Scientist: The target is the CRISPR-associated endoribonuclease Cas2 from Streptococcus mutans serotype c: MRMILMFDMPTDTAEERKAYRKFRKFLLSEGFIMHQFSVYSKLLLNNSANTAMIARLKENNPKKGNITLLTVTEKQFARMIYLNGERDTSIANSDSRLVFLGEAFPDET

The starting antibody Fv, numbered sequentially along each chain, is: VH: QVQLVQSGAEVKKPGSSVKVSCKASGGAFSKYSSHWVRQAPGQGLEWMGGIALLADMIDYNQRFKGRVTITADESTSTAYMELSSLRSEDTAVYYCARAALFPGDIEGFQYWGQGTLVTVSS VL: DIVMTQTPLSLSVTPGQPASISCRSSQSLLALFGINKLHWYLQKPGQSPQLLIYFGSNRLSGVPDRFSGSGSGTDFTLKISRVEAEDVGVYYCMQLILLRATFGQGTKLEIK

Computed backbone of the complex, before any changes:
Amino acid sequence: MRMILMFDMPTDTAEERKAYRKFRKFLLSEGFIMHQFSVYSKLLLNNSANTAMIARLKENNPKKGNITLLTVTEKQFARMIYLNGERDTSIANSDSRLVFLGEAFPDET
Amino acid sequence: QVQLVQSGAEVKKPGSSVKVSCKASGGAFSKYSSHWVRQAPGQGLEWMGGIALLADMIDYNQRFKGRVTITADESTSTAYMELSSLRSEDTAVYYCARAALFPGDIEGFQYWGQGTLVTVSS
Amino acid sequence: DIVMTQTPLSLSVTPGQPASISCRSSQSLLALFGINKLHWYLQKPGQSPQLLIYFGSNRLSGVPDRFSGSGSGTDFTLKISRVEAEDVGVYYCMQLILLRATFGQGTKLEIK
């Protein structure tokens, strides 16, 4: 299983920047891998580990900004669809969305 | 609009150090990484290093073997690059550049300084 | 480190004719969510570099539509459909992943 974490926190004040740094340090200490400045992922062994990680994230929630969690199977992650060469400016200037193929069973997709 | 203004040209002797500044005339420093790129006469662009002060991240091109130090002052929106143990082959134009940190903005080097000529001669 | 290789290193083009520049990376630049971390710059004579294309194919606002970027992963192309005199300069591809960047060698475009 893989958790994808995306966060968009305000950084306009010194206090907000401190909160951003604190949450980022927490993610790294929990074994998240940084993909982008606002996008992190972590491999999770099983559903119990996922539930425990969600609980720790709730306890360490900075209370400001948008924090989004998405947990997928490795098969679902490997099937991520990319629209190469067709990405237009309207997609880049709007909220981009991950496209996942429907629900997956444990021994397929 | 963000404008990047660099410190003036410098003439240095071998073995000395130079520190170049890059001040933004607008925009929030915390939303950008600051980068240094040099160009020797008749040569291509060479990335030297970058800093994202918001994330406490600094990275360097290992070709400089620890001779480069990049710092930033958030209160003045100014980035600095110091190159030590100067050699004649360090004669170049030194550019600062900035890239947005977050998705929804442009993550390439959208903003460039005017360049600072550093001449190292014996 | 990721190595960026441009071909050709020099181009001489008749005005109004197309030009094409290839950029290859030693590793895939396709990041999470299908984003190619590849950017194109033009440095006109005596000027600072300027961004033309970001994420492989997106034109920066104000860049003429005769410029287009394509490719994914390790192979990228910058095309100019009709070269104009103002397009003279050196073109660079660059990868930027987090804080680390690498430029290609540059491609000098000249007018015949």

Colleague: None of these binders has been made or assayed, so every structure and outcome we discuss is a prediction.

Scientist: The first round is VH A55L. Is that a stronger binder than the starting design, or a weaker one?

Colleague: A weaker one, by prediction. VH Ala55, in CDR-H2, rests against the target's Arg24 and Phe37, with a backbone hydrogen bond to that arginine. Leucine also reaches target Tyr20, but the binder shifts and the bond disappears. Despite new links to target Arg21, VH Ala52 leaves target Phe37 and VH Lys31 loses its salt bridge to target Asp12. The site probably has little spare room, and the starting design remains the current lead.

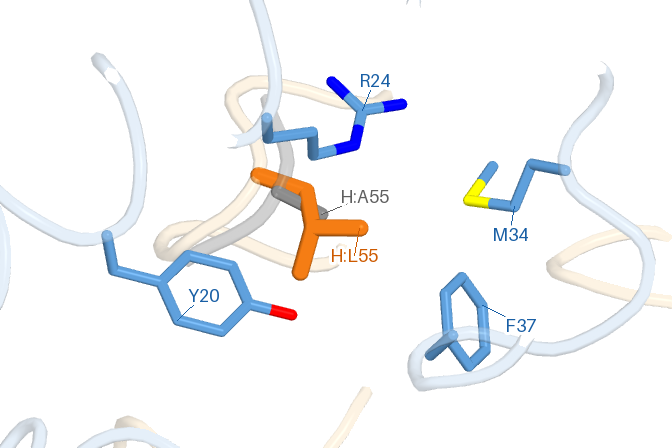
VH A55L is shown with the old side chain in gray, the new one in orange, and target Tyr20, Arg24, Met34 and Phe37 in blue. Throughout, dashed lines are the polar contacts of just the one model drawn; the text follows the consensus of the predictions, so the two can differ.

Scientist: Does VH A52F + VH F102I + VL A31F give better affinity than the current lead has?

Colleague: No, poorer predicted affinity. VH Ala52 and VH Phe102, the latter in CDR-H3, both touch target Phe37, while VL Ala31 only grazes target Tyr82. The variant has no reliable modelled placement, so disturbed packing around target Phe37 is only a guess.

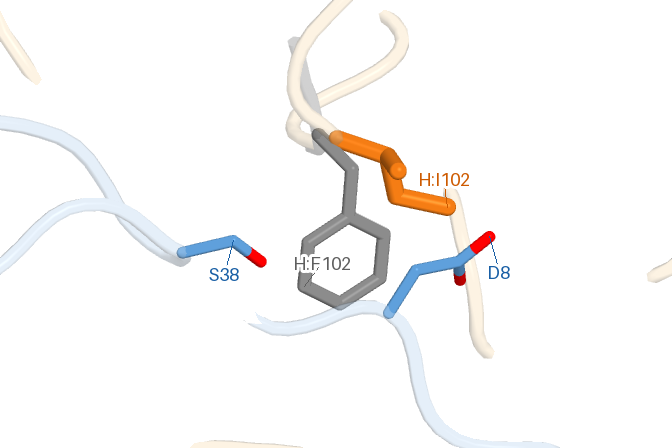
VH F102I is shown near target Asp8 and Ser38, with the old binder overlaid on the new pose.

Scientist: Does VH S30L + VH A55P + VH G104P weaken or strengthen the association?

Colleague: It is predicted to do neither, so the edits are dropped. In CDR-H1, VH Leu30 still touches target Arg17 but lacks serine's hydrogen bond to the target's Thr11 backbone. VH Pro55 gives up the backbone bond to target Arg24 and adds contact with target Tyr20, while VH Pro104 makes no lasting contact. The binder shifts, and gains may offset losses.

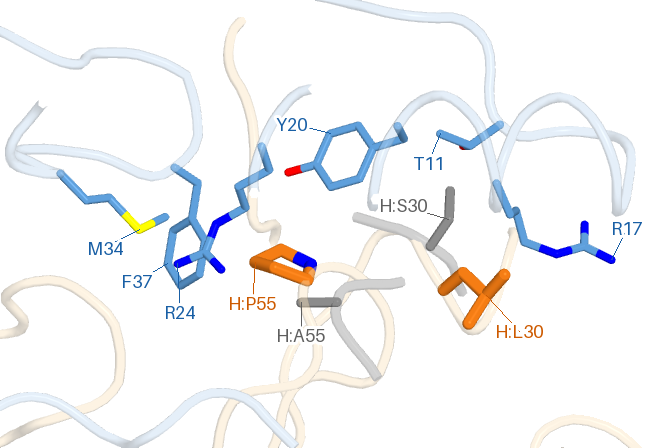
VH A55P + VH S30L is shown with target Thr11, Arg17, Tyr20, Arg24 and Phe37.

Scientist: Is binding gained or reduced with VH L54Y + VH M57Y + VL F33Q + VL L98F?

Colleague: Greatly reduced, in the prediction. VH Leu54 lies against target Thr11, Arg17 and Tyr20, VH Met57 and VL Leu98 share target Met34 and Phe37, and VL Phe33 covers target Met6. No trustworthy pose emerges. Rigid rings may fit badly where flexible chains sat, and glutamine removes a nonpolar surface, but no single edit can be blamed.

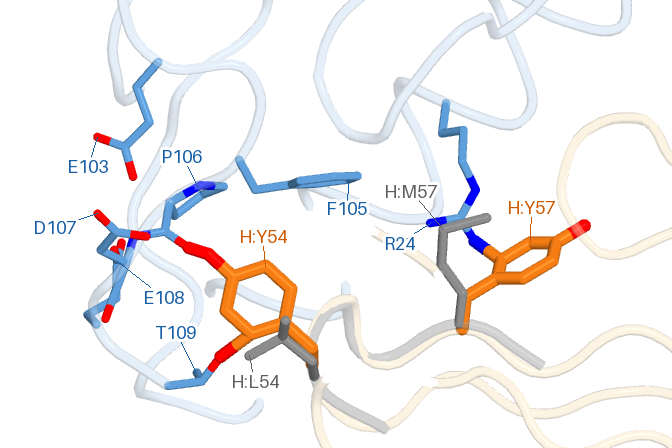
VH L54Y + VH M57Y is shown near target Arg24, Glu103 and Phe105, with the old binder overlaid on the new pose.

Scientist: Does VH S30L alone improve complementarity at the interface?

Colleague: No, modelled binding worsens. Leucine again keeps the contact with target Arg17 and has no hydroxyl to offer target Thr11. As the binder moves, VH Lys31 parts from target Asp12, and framework residue VH Glu74 stops packing against target Arg17. New contacts elsewhere apparently fail to compensate.

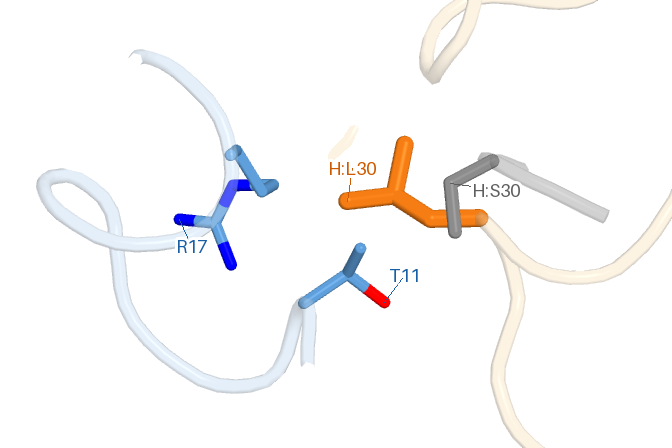
VH S30L is shown with target Thr11 and Arg17.

Scientist: Is VH S30Q + VH L54H + VH F102T + VL A31F a stronger binder than the current lead, or a weaker one?

Colleague: A much weaker one, as computed. VH Leu54 and VH Phe102 both lean on target Tyr20, and both become more polar. That plausibly costs hydrophobic packing, though the new pose is too uncertain to confirm it.

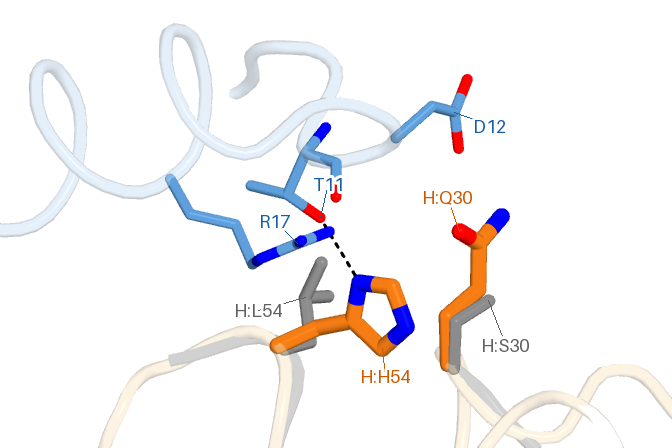
VH L54H + VH S30Q is shown near target Thr11, Asp12 and Arg17, with the old binder overlaid on the new pose.

Scientist: Does VH S30I + VH G104P + VL N36Q give better affinity?

Colleague: Yes, better predicted affinity, and this becomes the current lead. VH Ile30 sits against target Arg17, the VH Leu53 backbone gains a bond to target Arg21, and VH Phe102 reaches target Ser38. Neither VH Pro104 nor VL Gln36 holds a steady contact, although proline may stiffen CDR-H3. Serine's bond to target Thr11 is gone here too, so it appears dispensable. The credit belongs to the edits as a group.

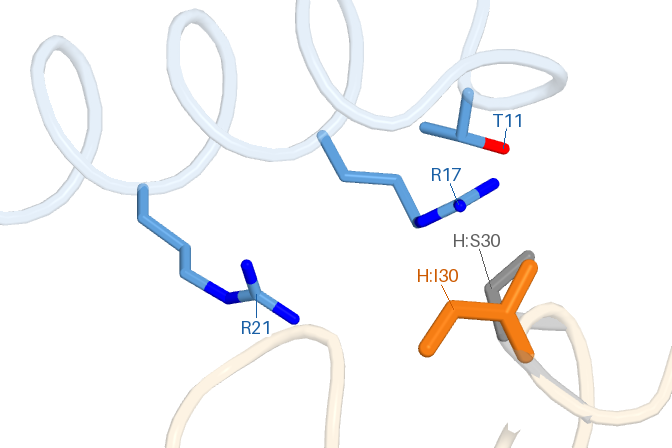
VH S30I is shown with target Thr11, Arg17 and Arg21.

Scientist: Does VL L30E + VL L32M + VL F33M + VL I35Q weaken or strengthen the association?

Colleague: Neither, by prediction, so the current lead stands. In CDR-L1, VL Glu30 trades leucine's contact with target Arg87 for target Tyr82, Gly85 and the Glu86 backbone. The methionines retain target Phe77 and Met6 and both reach target Leu98, while VL Gln35 stays marginal. This loop seems tolerant of change.

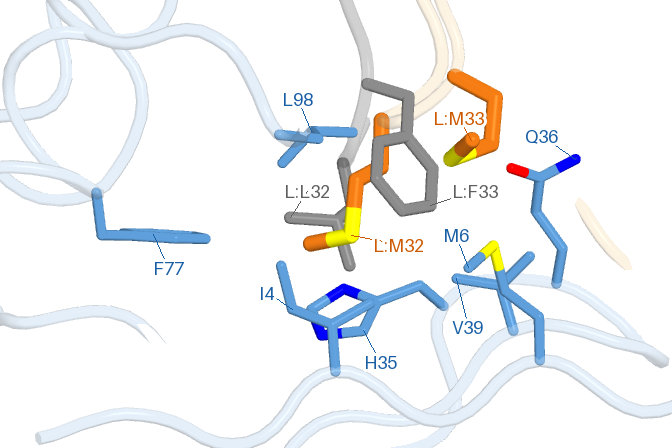
VL L32M + VL F33M is shown with target Met6, His35, Val39, Phe77 and Leu98.

Scientist: Is binding gained or reduced with VH M57R + VH L101W + VL L98H + VL L99I?

Colleague: Predicted binding is sharply reduced. All the original residues, spread over CDR-H2, CDR-H3 and CDR-L3, press against target Phe37. The variant cannot be placed reliably, but charge, polarity and extra bulk would plausibly spoil a nonpolar enclosure for that ring.

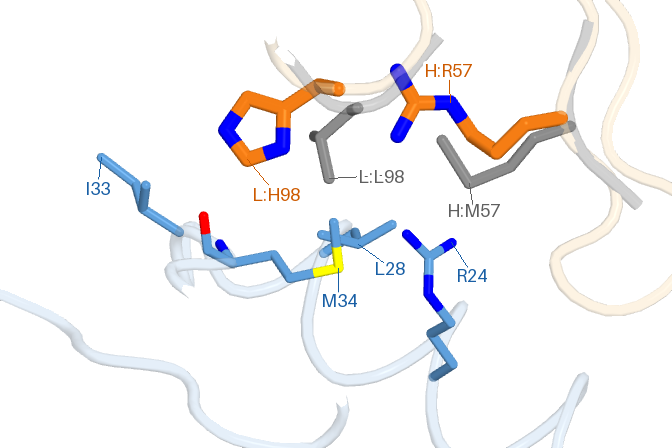
VL L98H + VH M57R is shown near target Arg24, Leu28, Ile33 and Met34, with the old binder overlaid on the new pose.

Scientist: Does VH S33A + VH L54F + VH D56E + VL K37R improve complementarity?

Colleague: No, computed binding worsens. VH Phe54 keeps leucine's partners, VH Glu56 keeps a salt bridge to target Arg21, VL Arg37 bonds to the target's His35 backbone, and VH Ala33 has no steady partner. However, the binder shifts, separating VH Ala52 from target Phe37 and bringing VH Glu56 near the like-charged target Glu108. Those costs may outweigh new packing against target Leu101 and Phe105.

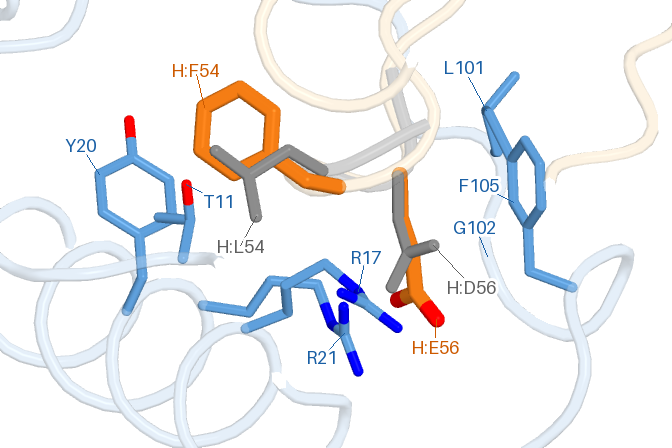
VH L54F + VH D56E is shown near target Tyr20, Arg21, Leu101 and Phe105, with the old binder overlaid on the new pose.

Scientist: Which describes VH L54M + VH A55F + VL Q36N, a stronger binder or a weaker one?

Colleague: A weaker one is predicted. VH Met54 preserves leucine's contacts, and the restored VL Asn36 holds none. VH Phe55 reaches target Tyr20 but loses the backbone bond to target Arg24, while VH Ala52 and VH Phe102 both leave target Phe37. That echoes VH A55L and suggests crowding, though this round doesn't isolate it.

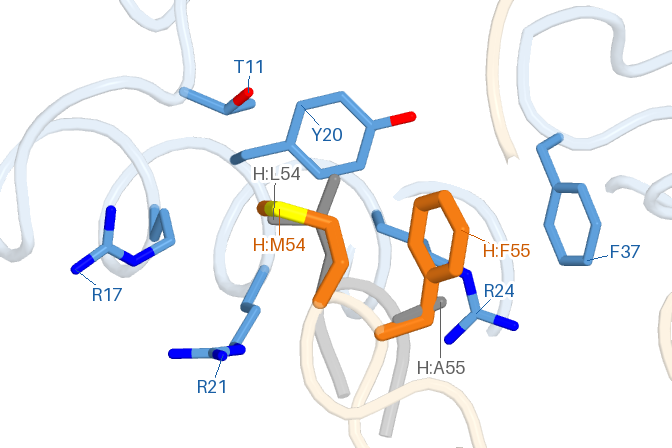
VH L54M + VH A55F is shown with target Arg17, Tyr20, Arg21, Arg24 and Phe37.

Scientist: Does VH I30Y + VH A52E + VH F102W + VL L30E give better affinity than the current lead has?

Colleague: No, far poorer predicted affinity, with no dependable pose. VH Ile30, against target Arg17, and VH Phe102, against target Tyr20, Phe37 and Ser38, both grow larger. VH Glu52 puts a charge where alanine touched target Phe37. VL L30E was tolerated in other company, which tentatively points to the VH edits.

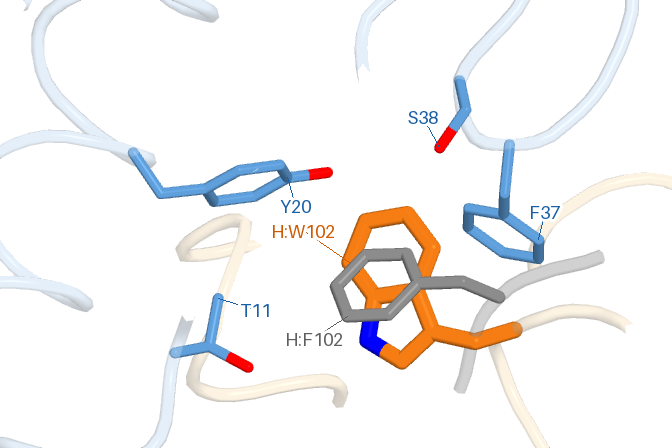
VH F102W is shown with target Thr11, Tyr20, Phe37 and Ser38.

Scientist: Does VH K31R weaken or strengthen the association?

Colleague: It strengthens the modelled association and joins the current lead. Lysine at this CDR-H1 position pairs with target Asp12. Arginine instead forms a salt bridge with target Asp8 and hydrogen bonds to target Thr11 and the Met9 backbone. The binder shifts, and VH Phe102 also meets target Asp8. Arginine's broad guanidinium group can donate hydrogen bonds in several directions, which likely suits this cluster of acceptors.

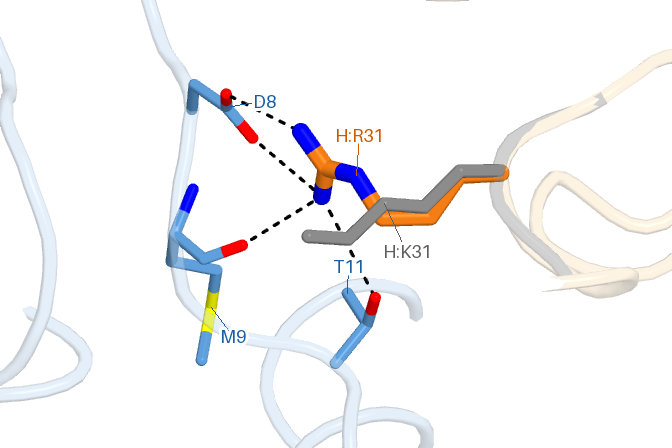
VH K31R is shown near target Asp8, Met9 and Thr11, with the old binder overlaid on the new pose.

Scientist: Is binding gained or reduced with VH M57Q + VH F102Y + VL K37T + VL N58D?

Colleague: Heavily reduced, according to the prediction. VH Gln57 keeps target Arg24 but loses methionine's packing against target Met34 and Phe37. VL Asp58, in CDR-L2, sits near the like-charged target Asp88, VL Thr37 only brushes target Gln36, and VH Arg31 loses its bond to target Met9. VH Tyr102 adds hydrogen bonds to target Tyr20 and the Phe37 backbone, but these apparently cannot repay the lost packing and likely repulsion.

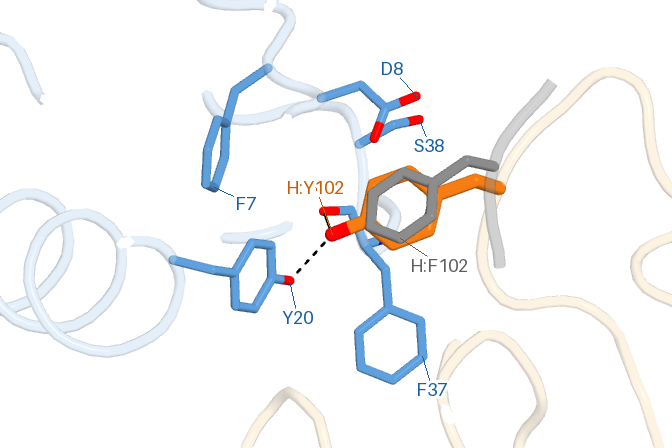
VH F102Y is shown with target Phe7, Asp8, Tyr20, Phe37 and Ser38.

Scientist: Does VH S33A + VH L53P + VH D56E + VL G56A improve complementarity?

Colleague: Yes, predicted binding improves, and all four enter the current lead. VH Pro53 keeps the backbone bond to target Arg21, and VH Glu56 lies against that arginine without aspartate's salt bridge. Neither new alanine has a lasting contact. The contacts don't explain the gain, though proline might help hold CDR-H2 in shape.

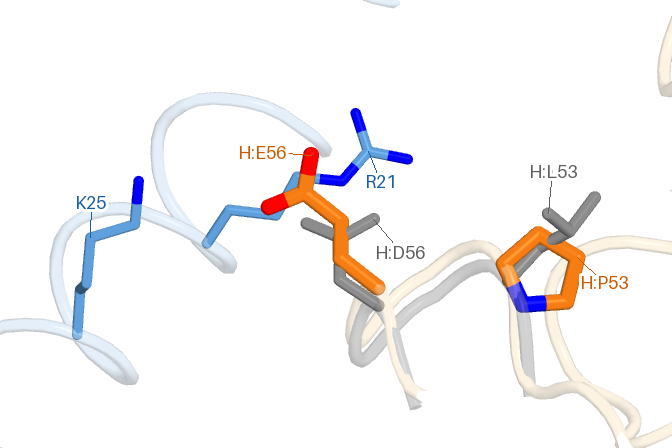
VH D56E + VH L53P is shown with target Arg21 and Lys25.

Scientist: Is VH R31T + VH L54E + VH L101F a stronger binder or a weaker one?

Colleague: A far weaker one, as modelled. Threonine is probably too short to reproduce arginine's bonds to target Asp8, Met9 and Thr11. Glutamate puts charge where leucine met target Tyr20, and VH Phe101 enlarges a residue beside target Phe37. Without a credible pose, these remain inferences.

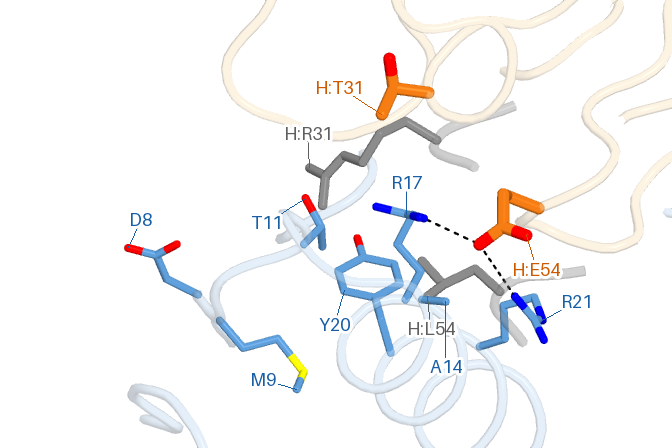
VH L54E + VH R31T is shown with target Asp8, Met9, Thr11, Arg17, Tyr20 and Arg21.

Scientist: Does VH A52V give better affinity?

Colleague: No, poorer computed affinity. Valine still touches target Phe37, but the binder moves. VH Phe102 loses that ring, VH Ala55 loses its bond to target Arg24, and VL Phe33 leaves target Val39. Even two extra carbons seem enough to displace the neighbours.

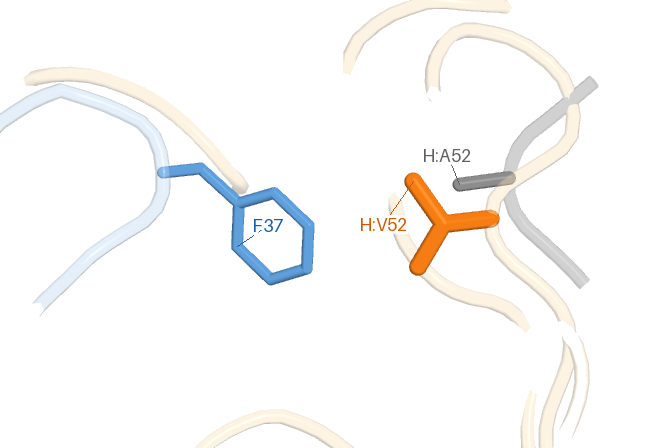
VH A52V is shown with target Phe37.

Scientist: Does VH E56N + VL G34F + VL K37Q + VL S57P weaken or strengthen the association?

Colleague: It is expected to do neither, so the edits aren't kept. With the pose shifted, VL Phe34 settles against target Met80, Tyr82, Phe100 and Leu101. Meanwhile VL Gln37 lacks lysine's hydrogen bond to target Gln36, VH Asn56 scarcely reaches target Arg21, and VL Pro57 has no steady partner. The added surface may merely balance those losses.

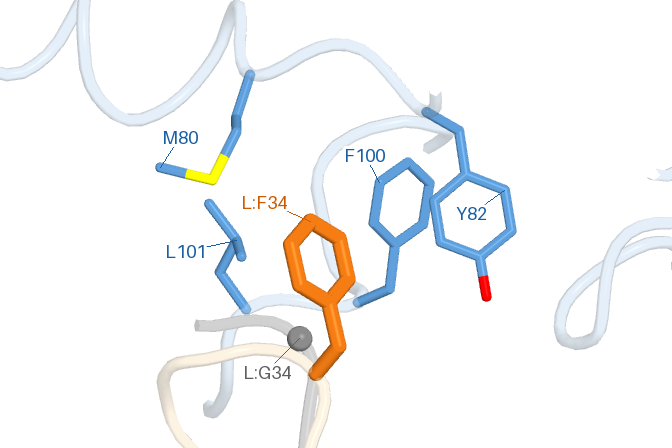
VL G34F is shown with target Met80, Tyr82, Phe100 and Leu101.

Scientist: Which design comes out best overall?

Colleague: The current lead, which is predicted to bind far better than the start. It carries VH S30I + VH K31R + VH S33A + VH L53P + VH D56E + VH G104P + VL N36Q + VL G56A, and its sequence is: VH: QVQLVQSGAEVKKPGSSVKVSCKASGGAFIRYASHWVRQAPGQGLEWMGGIAPLAEMIDYNQRFKGRVTITADESTSTAYMELSSLRSEDTAVYYCARAALFPPDIEGFQYWGQGTLVTVSS VL: DIVMTQTPLSLSVTPGQPASISCRSSQSLLALFGIQKLHWYLQKPGQSPQLLIYFASNRLSGVPDRFSGSGSGTDFTLKISRVEAEDVGVYYCMQLILLRATFGQGTKLEIK

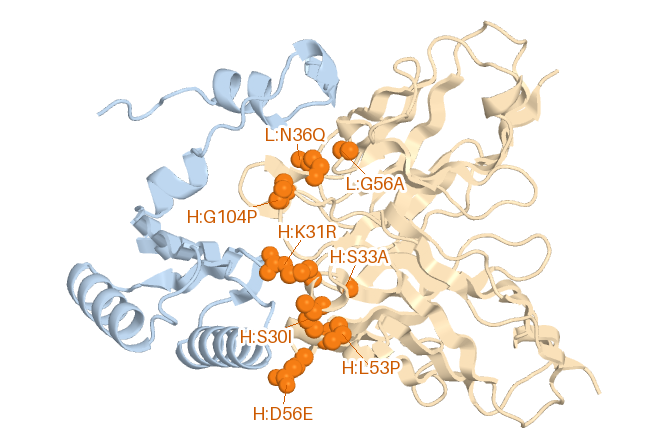
The whole final complex is shown with the target in pale blue, the binder in pale orange, and the side chains that differ from the start as orange spheres.

Scientist: So what does this target want from a binder?

Colleague: The predictions favor a snug, nonpolar enclosure for target Phe37. That means small side chains at VH Ala52 and Ala55, aliphatic ones at VH Met57, VH Leu101, VL Leu98 and VL Leu99, and the ring of VH Phe102. Alongside it, they favor VH Ile30 and Leu54 against the target helix bearing Arg17 and Tyr20, with CDR-H2 backbone bonds to target Arg21 and Arg24. The clearest single gain is VH Arg31, reaching target Asp8, Met9 and Thr11. VL Leu32 and Phe33 cover a more forgiving hydrophobic patch around target Phe77 and Met6.

They disfavor extra bulk at VH positions 52 and 55. On the less direct evidence of combined edits, they also disfavor polar or charged replacements around target Phe37 and Tyr20, and acidic residues near the target's own. Extra contacts at the edges seem to count for little if the central packing is disturbed.